Scientist: What is the target, and where on it does the binder sit?

Colleague: It is a methyltransferase domain-containing protein from Pseudomonadota; methyltransferases transfer methyl groups onto other molecules. The binder is a nanobody. Its site on the target combines helix residues such as R75, D79 and H88, strand residues such as T92 and L94, and loop residues such as H100, P102 and P106. So it offers charge in some places and greasy surface in others.

Scientist: Here are the two sequences we start from, numbered sequentially along each chain rather than by an antibody scheme.

Target: MAHQGDENMSNHTNVNFLETGNDETERLALEECIKRQRFDQRVSVLVIPAGRCELAIKFARLGAQVVAADLASWRSEVDGRILANGQHDNITYLEGSVSHFPENPPGEPFDIIVIRRGLCHMPYEQARRAVRQLLLNLKIGGRLYVSILGLHSELSDHYADTEVPVEQRFAKLSPALIKKYGITGEVCLYTERNLFMLLLDAGASVLRTLTTTHGNVKAVAVRV

Starting nanobody: DVQLVESGGGLVQPGGSLRLSCAYSGSVSGIFYVDWYRQAPGKERELVAGISKSYVSGADSTNYADSVKGRFTISRDSAKNTVYLQMNSLKPEDTAVYYCNARRLAGGRFQNYWGQGTQVTVSS

Predicted complex (target, then binder):
Amino acid sequence: MAHQGDENMSNHTNVNFLETGNDETERLALEECIKRQRFDQRVSVLVIPAGRCELAIKFARLGAQVVAADLASWRSEVDGRILANGQHDNITYLEGSVSHFPENPPGEPFDIIVIRRGLCHMPYEQARRAVRQLLLNLKIGGRLYVSILGLHSELSDHYADTEVPVEQRFAKLSPALIKKYGITGEVCLYTERNLFMLLLDAGASVLRTLTTTHGNVKAVAVRV
Amino acid sequence: DVQLVESGGGLVQPGGSLRLSCAYSGSVSGIFYVDWYRQAPGKERELVAGISKSYVSGADSTNYADSVKGRFTISRDSAKNTVYLQMNSLKPEDTAVYYCNARRLAGGRFQNYWGQGTQVTVSS
Repeated sequence: MAHQGDENMSNHTNVNFLETGNDETERLALEECIKRQRFDQRVSVLVIPAGRCELAIKFARLGAQVVAADLASWRSEVDGRILANGQHDNITYLEGSVSHFPENPPGEPFDIIVIRRGLCHMPYEQARRAVRQLLLNLKIGGRLYVSILGLHSELSDHYADTEVPVEQRFAKLSPALIKKYGITGEVCLYTERNLFMLLLDAGASVLRTLTTTHGNVKAVAVRV
Repeated sequence: DVQLVESGGGLVQPGGSLRLSCAYSGSVSGIFYVDWYRQAPGKERELVAGISKSYVSGADSTNYADSVKGRFTISRDSAKNTVYLQMNSLKPEDTAVYYCNARRLAGGRFQNYWGQGTQVTVSS
């Protein structure tokens, strides 16, 4: 069987306008980083997957110590980008994915964990277990920021599992959208309620959820 | 403090081989990976190969730039605190100063150390 999920778990596909951008949750995460540094503590941040490292670079510019985790196959390109941005001292690339993350990564426990998209590339129950494992690396009182592909977005056009409960929702996008975005494997598309329950059931306290104008679903949570 | 000393550079004809060494010493506990970078004249420094300990298996995990895959091999002798870069099938575009870089985590802070570099020249 082909490993369709490995390439799709990374933020190296061209879906940035659907997932991220200069949005409220990323700004809140950066503001939280600033607040925590007021106590002469260096803030420890995990960004997973690393993607193009734009967010990791923003955290590093604030003085944070950042771990950017992604597949080993992307390390050369991403480390080159980190070095080119003058952040080699503040950002470390770590081999890991939301489904296979090291138990004791460098930089743990983290103050802030940011998860971008990768959770939609696995069935709901697997995503819940992945979040639970990542919470073990987060400080008590640490914050988790999640962005995920939304059910109420253009991605639902001809999506077979639109009416399927989230626990059983895992299907390919339409051929047109596969071509447009390069997402070749199955995805689980989320509503706000789906993400809220995922985080709650994983053991986090959920502070807020929102859906962007492009249909991405986002949340802020805390380890208690 | 970590000190890095590169050696093994030199002049070689296309198709030839060289083996670079990076000996690291000092406060070496907490080093979690060691990389080779290179910088050609007028170009930015780029990652060539890296070696780290896998947190899952405990074995070494290696990574290579696309331009060197299949030709270069990175390895580590932990008893000697030395990382090697075996460079085979060398091409003129491999001409550069090669730098060793070590990453250390100590006291919750990442530390980044560079060697002085060693020149590799590939020409006929």

Colleague: One caution: the structures and the verdicts on binding all come from computation, and none of this is laboratory measurement.

Scientist: The first design changes one CDR3 residue of the binder, F110->Y. What does the added hydroxyl do?

Colleague: Predicted binding is weaker, so F110 stays. In the starting design, F110 lies against the target's Q65, V67, T92 and P106, and its backbone hydrogen-bonds to Q65. With Y110 the model gives no reliable placement, so there are no new contacts to read. Perhaps the polar hydroxyl is unwelcome in a spot that suits a plain ring.

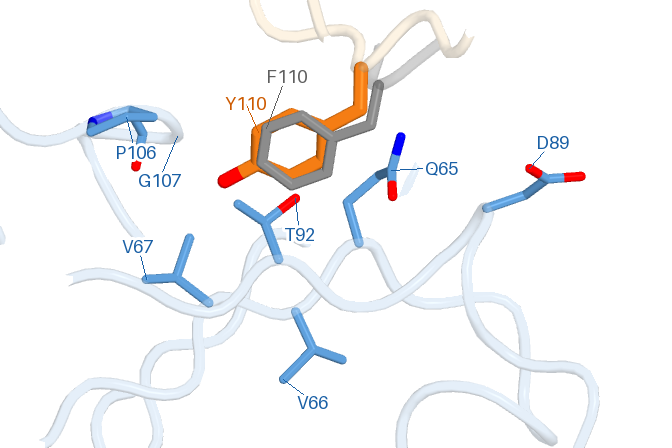
Close-up of F110->Y, with the old side chain in gray, the new one in orange and target residues including Q65, V67, T92 and P106 in blue. Only one of the repeated predictions is pictured each time, with dashes for its possible hydrogen bonds; only those that persist from model to model count as bonds in the text.

Scientist: Now the reverse change, in CDR1: Y33->F, which removes a hydroxyl.

Colleague: This is a poorer predicted binder, and Y33 is kept. Y33 rests against the target's R75. The F33 version has no dependable modelled pose, and the contact with R75 alone doesn't explain the loss.

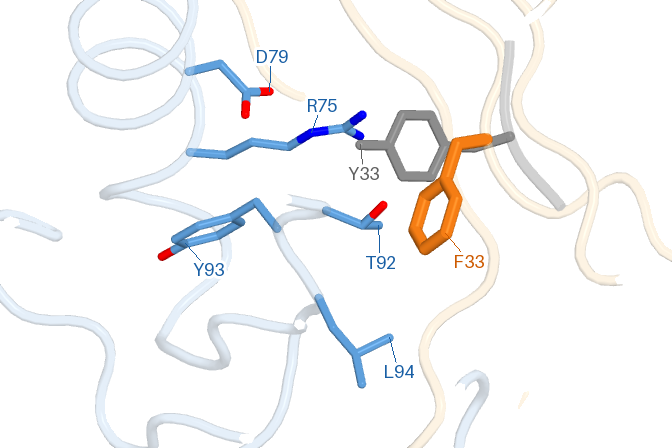
Close-up of Y33->F beside target residues R75, T92 and Y93.

Scientist: Next is CDR2, with Y55->S. That swaps a large aromatic side chain for a tiny polar one.

Colleague: Predicted binding is essentially unchanged, so the best design so far keeps Y55. The tyrosine touches L94, P102 and P106 on the target. S55 keeps only P102, but its side chain gains a hydrogen bond to the backbone of E95. That new bond may make up for the lost surface.

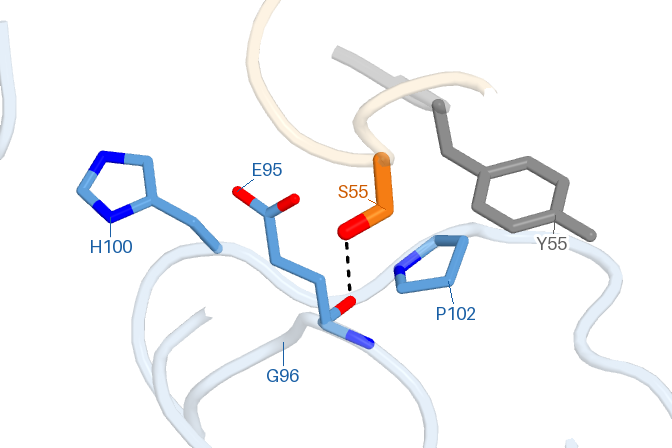
Close-up of Y55->S near target residues E95, G96, H100 and P102, with the old binder laid onto the new pose.

Scientist: Back in CDR1, D35->E keeps the negative charge and lengthens the side chain.

Colleague: It is expected to be a weaker binder, and D35 remains. D35 forms a salt bridge with the target's R75 while sitting close to D79, which carries the same charge as it does. E35 has no trustworthy pose. Since the charge is the same, the extra length is the likely problem.

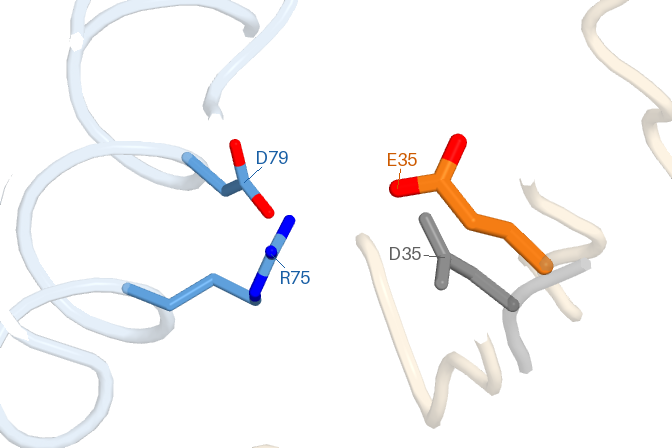
Close-up of D35->E with target residues R75 and D79.

Scientist: Position 110 again, now with a positive charge: F110->K.

Colleague: That edit is predicted to diminish binding, and the best design so far doesn't change. The phenylalanine's neighbors, Q65, V67, T92 and P106, include no acidic residue to pair with a lysine. A charged chain probably suits them poorly, though K110 has no reliable pose to confirm it.

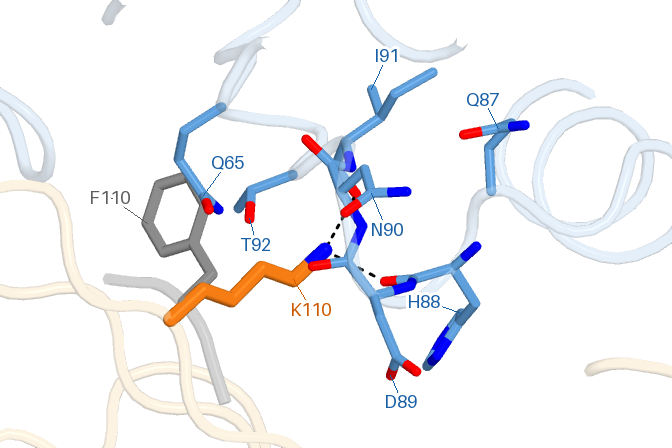
Close-up of F110->K among target residues including Q65, H88, D89 and T92.

Scientist: And a positive charge in CDR2, with Y55->R?

Colleague: Predicted binding again comes out about level, so Y55 stays. R55 still touches P102, gives up L94 and P106, and picks up N104, where its side chain also hydrogen-bonds to the backbone. As with serine, a new polar contact seems to offset the lost greasy ones.

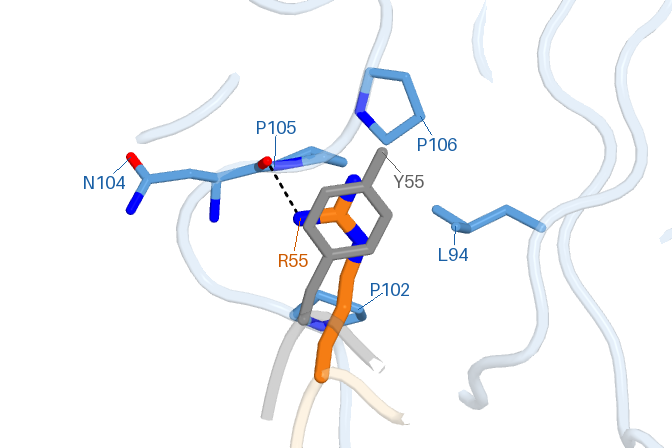
Close-up of Y55->R with target residues L94, P102, N104 and P106.

Scientist: F110->M is greasy like phenylalanine, but flexible and without a ring.

Colleague: This one, too, is a poorer predicted binder, and F110 is retained. Methionine could in principle lie against V67 and P106, but the model doesn't place it with any certainty. Being greasy is apparently not enough here, which hints that the aromatic ring itself matters.

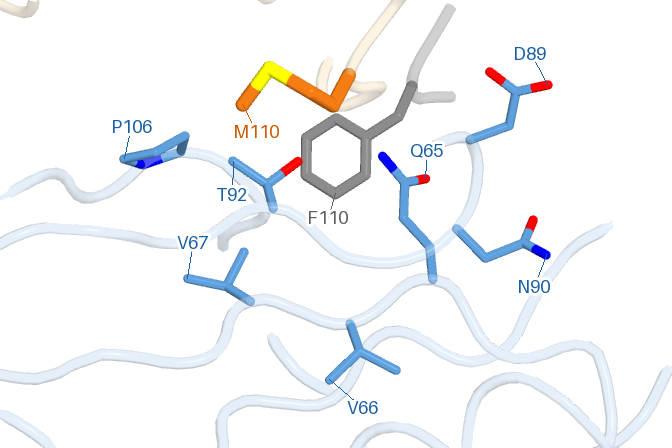
Close-up of F110->M near target residues Q65, V67, T92 and P106.

Scientist: The next design makes two edits in CDR3 together, G108->N and N112->G.

Colleague: Predicted binding is unchanged, and neither edit is carried forward. G108 starts with a backbone hydrogen bond to the target's Q65, while N108 makes only faint contact with Q65, G107, E108 and P109. N112 begins with hydrogen bonds to H88 and D89, and G112 has no lasting contact in their place. On paper that is a loss, so the contacts don't explain the level result, and the pair can't show what either edit does alone.

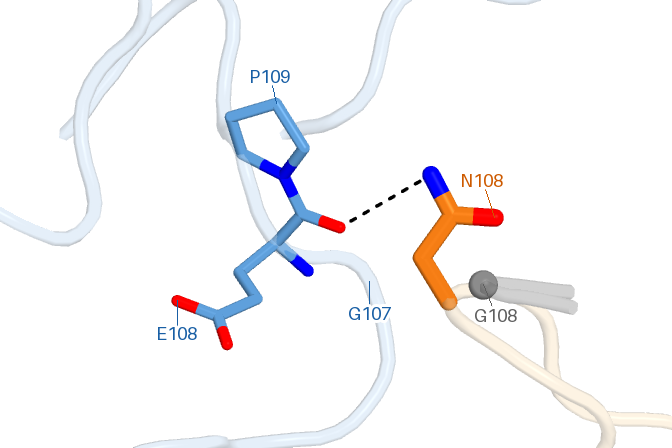
Close-up of G108->N beside target residues G107, E108 and P109, with the old binder laid onto the new pose.

Scientist: Another CDR3 pair: L105->I, a subtle change of shape, with F110->Q, which trades the ring for a polar amide.

Colleague: Together they are expected to make a weaker binder, so L105 and F110 both stay. L105 touches P106 on the target, and F110 has the contacts we've already covered. Neither replacement is placed reliably. Losing the ring at 110 may well contribute, given the other edits there, but the pair doesn't separate the two effects.

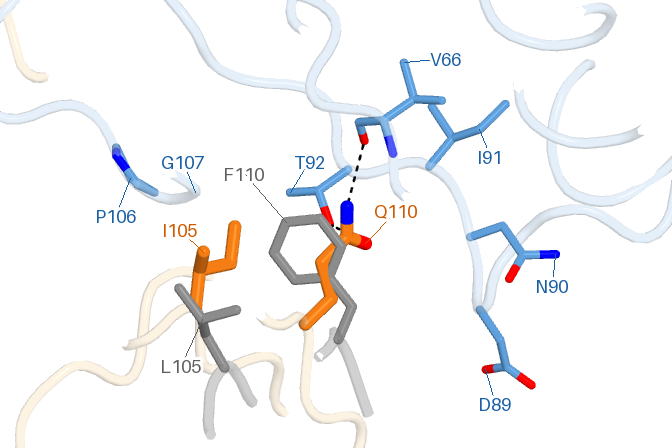
Close-up of F110->Q and L105->I with target residues including T92, P106 and G107.

Scientist: Now a CDR1 pair, F32->S and Y33->D. Both aromatic side chains give way to small polar or charged ones.

Colleague: Predicted binding is reduced, and the pair is dropped. F32 lies against T92 and P106, and Y33 against R75. An aspartate near R75 might sound attractive, but the model shows no dependable contact for D33 or S32. The loss of greasy surface at F32 is one possible cause, but the blame can't be divided.

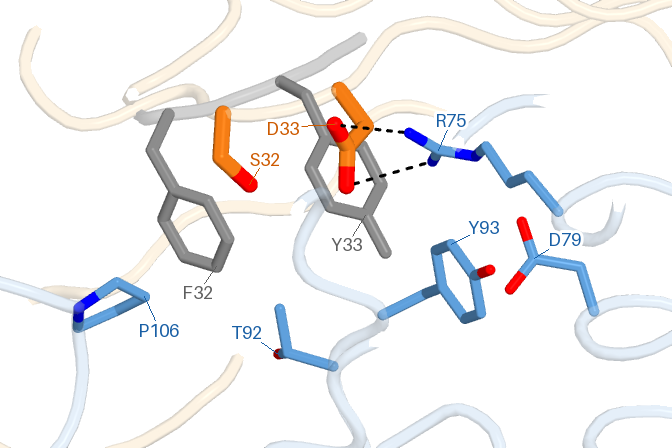
Close-up of Y33->D and F32->S near target residues R75, T92, Y93 and P106.

Scientist: Position 55 once more, with Y55->F. Only the hydroxyl goes.

Colleague: This is a much stronger predicted binder, and it becomes the best design so far, so F55 is carried forward. The contacts are the same before and after: L94, P102 and P106. The gain therefore doesn't come from touching new residues. A likely reason is that this greasy patch suits a ring with no polar group to bury.

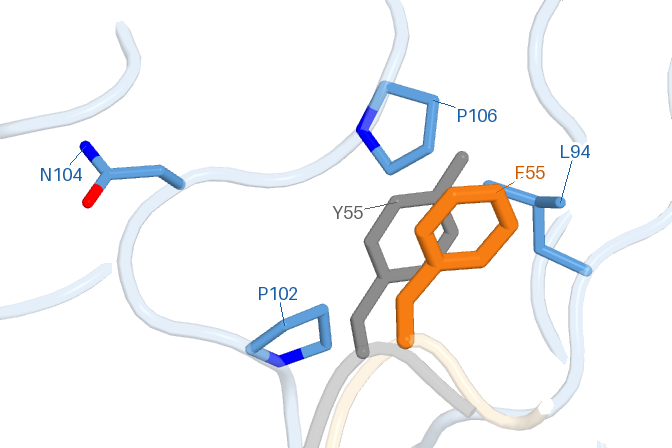
Close-up of Y55->F against target residues L94, P102, N104 and P106.

Scientist: Starting from that F55 design, the next edit is R103->Q in CDR3. It removes a positive charge but can still hydrogen-bond.

Colleague: Predicted binding is far weaker, so R103 stays. The arginine lies on H88 and makes side-chain hydrogen bonds to H88 and T92, as well as to the backbone of H88 and I91. Q103 has no reliable pose. Glutamine is shorter and neutral, and probably can't sustain that whole network.

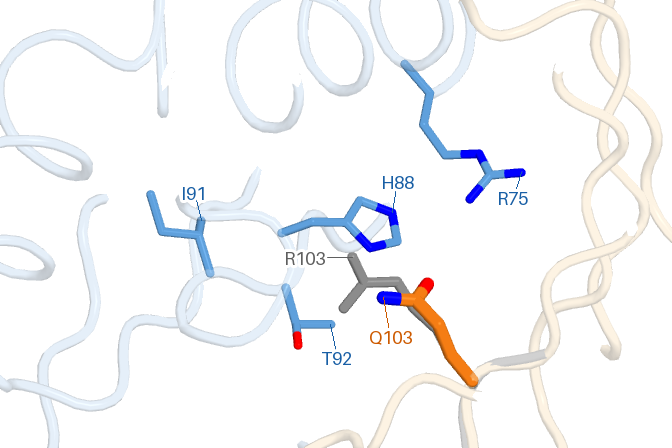
Close-up of R103->Q at target residues R75, H88, I91 and T92, with the variant laid onto the earlier design's pose.

Scientist: Then a CDR2 pair, G50->E with F55->M.

Colleague: The pair is predicted to diminish binding by a wide margin, and neither edit is kept. G50 only grazes R75, while F55 covers L94, P102 and P106. Neither new side chain has a trustworthy position. Losing the ring at 55 or adding bulk and charge at 50 could each be responsible, and this design can't say which.

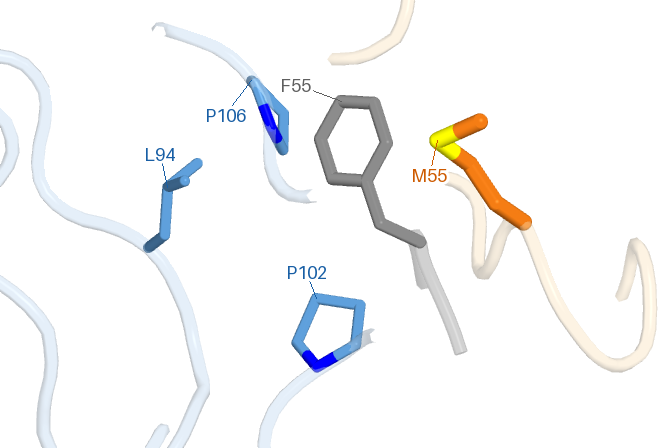
Close-up of F55->M near target residues L94, P102 and P106, with the variant laid onto the earlier design's pose.

Scientist: Next door to F55, V56->I adds a single carbon.

Colleague: It is a better predicted binder, and I56 joins F55 in the best design so far. V56 touches only H100 on the target, whereas I56 reaches H100, F101 and P102. The slightly larger greasy side chain seems to cover more of this loop.

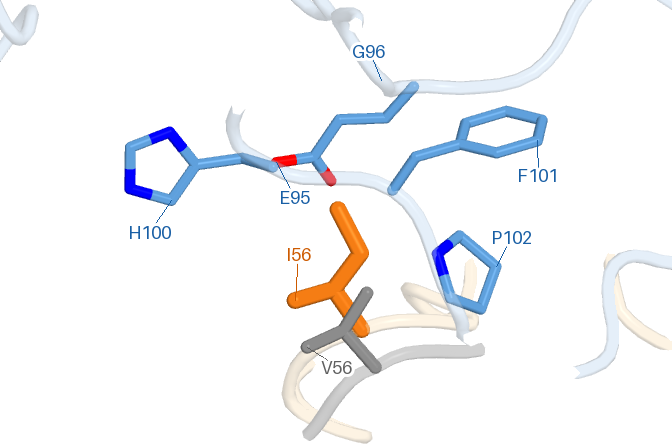
Close-up of V56->I with target residues H100, F101 and P102.

Scientist: With F55 and I56 in place, Y33->A cuts a CDR1 side chain down to almost nothing.

Colleague: Predicted binding stays about the same, so Y33 remains. In this background Y33 touches R75, and its side chain hydrogen-bonds to the backbone of Y93. A33 retains only a slight touch on R75. The tyrosine's contacts therefore seem to add little, which makes the earlier weakening with F33 harder to explain.

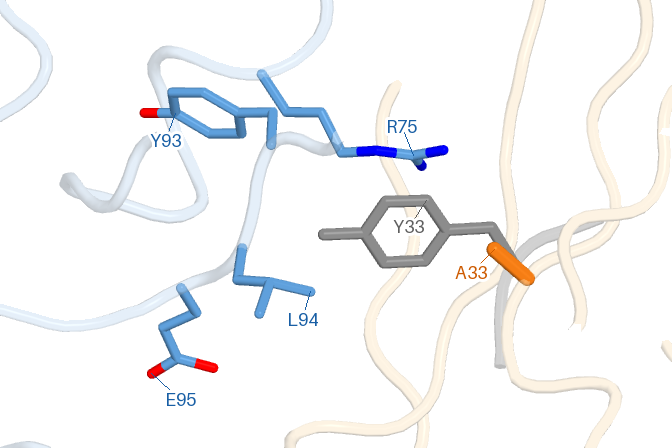
Close-up of Y33->A beside target residues R75, Y93, L94 and E95.

Scientist: The next design pairs Y33->I in CDR1 with L105->W in CDR3.

Colleague: Predicted binding is improved, and both edits are carried forward. I33 still rests on R75 but lacks the tyrosine's hydrogen bond to Y93. W105 keeps the contact with P106 and adds G107. The larger aromatic surface at 105 may help, but the two edits were only modelled together, so the credit stays shared.

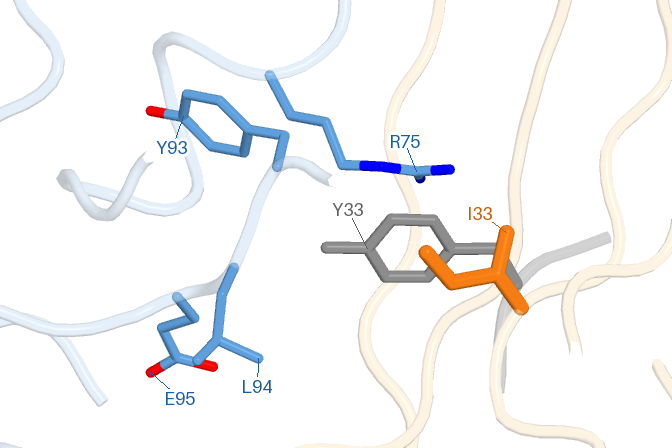
Close-up of Y33->I near target residues R75, Y93, L94 and E95.

Scientist: Where does that leave the binder?

Colleague: That design is the best overall. It carries Y33->I, Y55->F, V56->I and L105->W, and is predicted to bind far more strongly than the starting nanobody.

Final nanobody: DVQLVESGGGLVQPGGSLRLSCAYSGSVSGIFIVDWYRQAPGKERELVAGISKSFISGADSTNYADSVKGRFTISRDSAKNTVYLQMNSLKPEDTAVYYCNARRWAGGRFQNYWGQGTQVTVSS

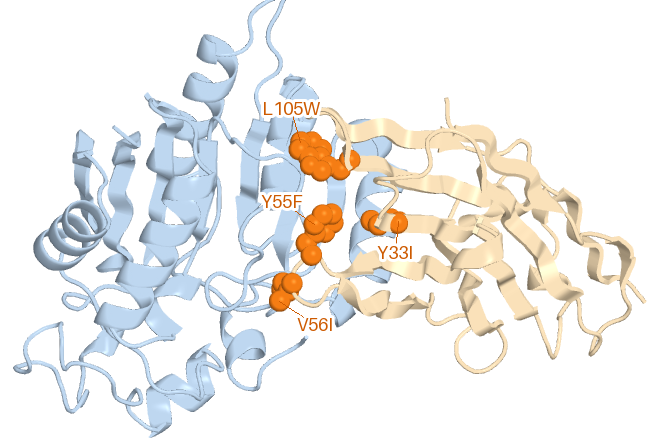
The whole final complex, with the target in pale blue, the binder in pale orange and the side chains that differ from the start as orange spheres.

Scientist: So what does this target want from a binder?

Colleague: The predictions favor plain greasy side chains over the loop and strand surface. Position 55 does best with phenylalanine against L94, P102 and P106; tyrosine, serine and arginine are all about equal behind it. Isoleucine at 56 extends that cover along H100, F101 and P102. At 110, phenylalanine is the one to keep: tyrosine, lysine and methionine each weaken predicted binding, as does glutamine when paired with L105->I.

Scientist: And the charged positions?

Colleague: They favor arginine at 103, for its contacts with H88 and T92, and aspartate at 35, for its salt bridge with R75. Glutamine at 103 and glutamate at 35 are both best avoided.

Scientist: Which lessons are less certain?

Colleague: Position 33 tolerates alanine and accepts isoleucine alongside W105, yet phenylalanine does worse in the starting design, so no simple rule fits. Tryptophan at 105 looks promising but untested alone. The paired edits at 32 and 33, at 50 and 55, and at 108 and 112 don't reveal what each residue contributes. Whether any of these designs really binds is still unknown.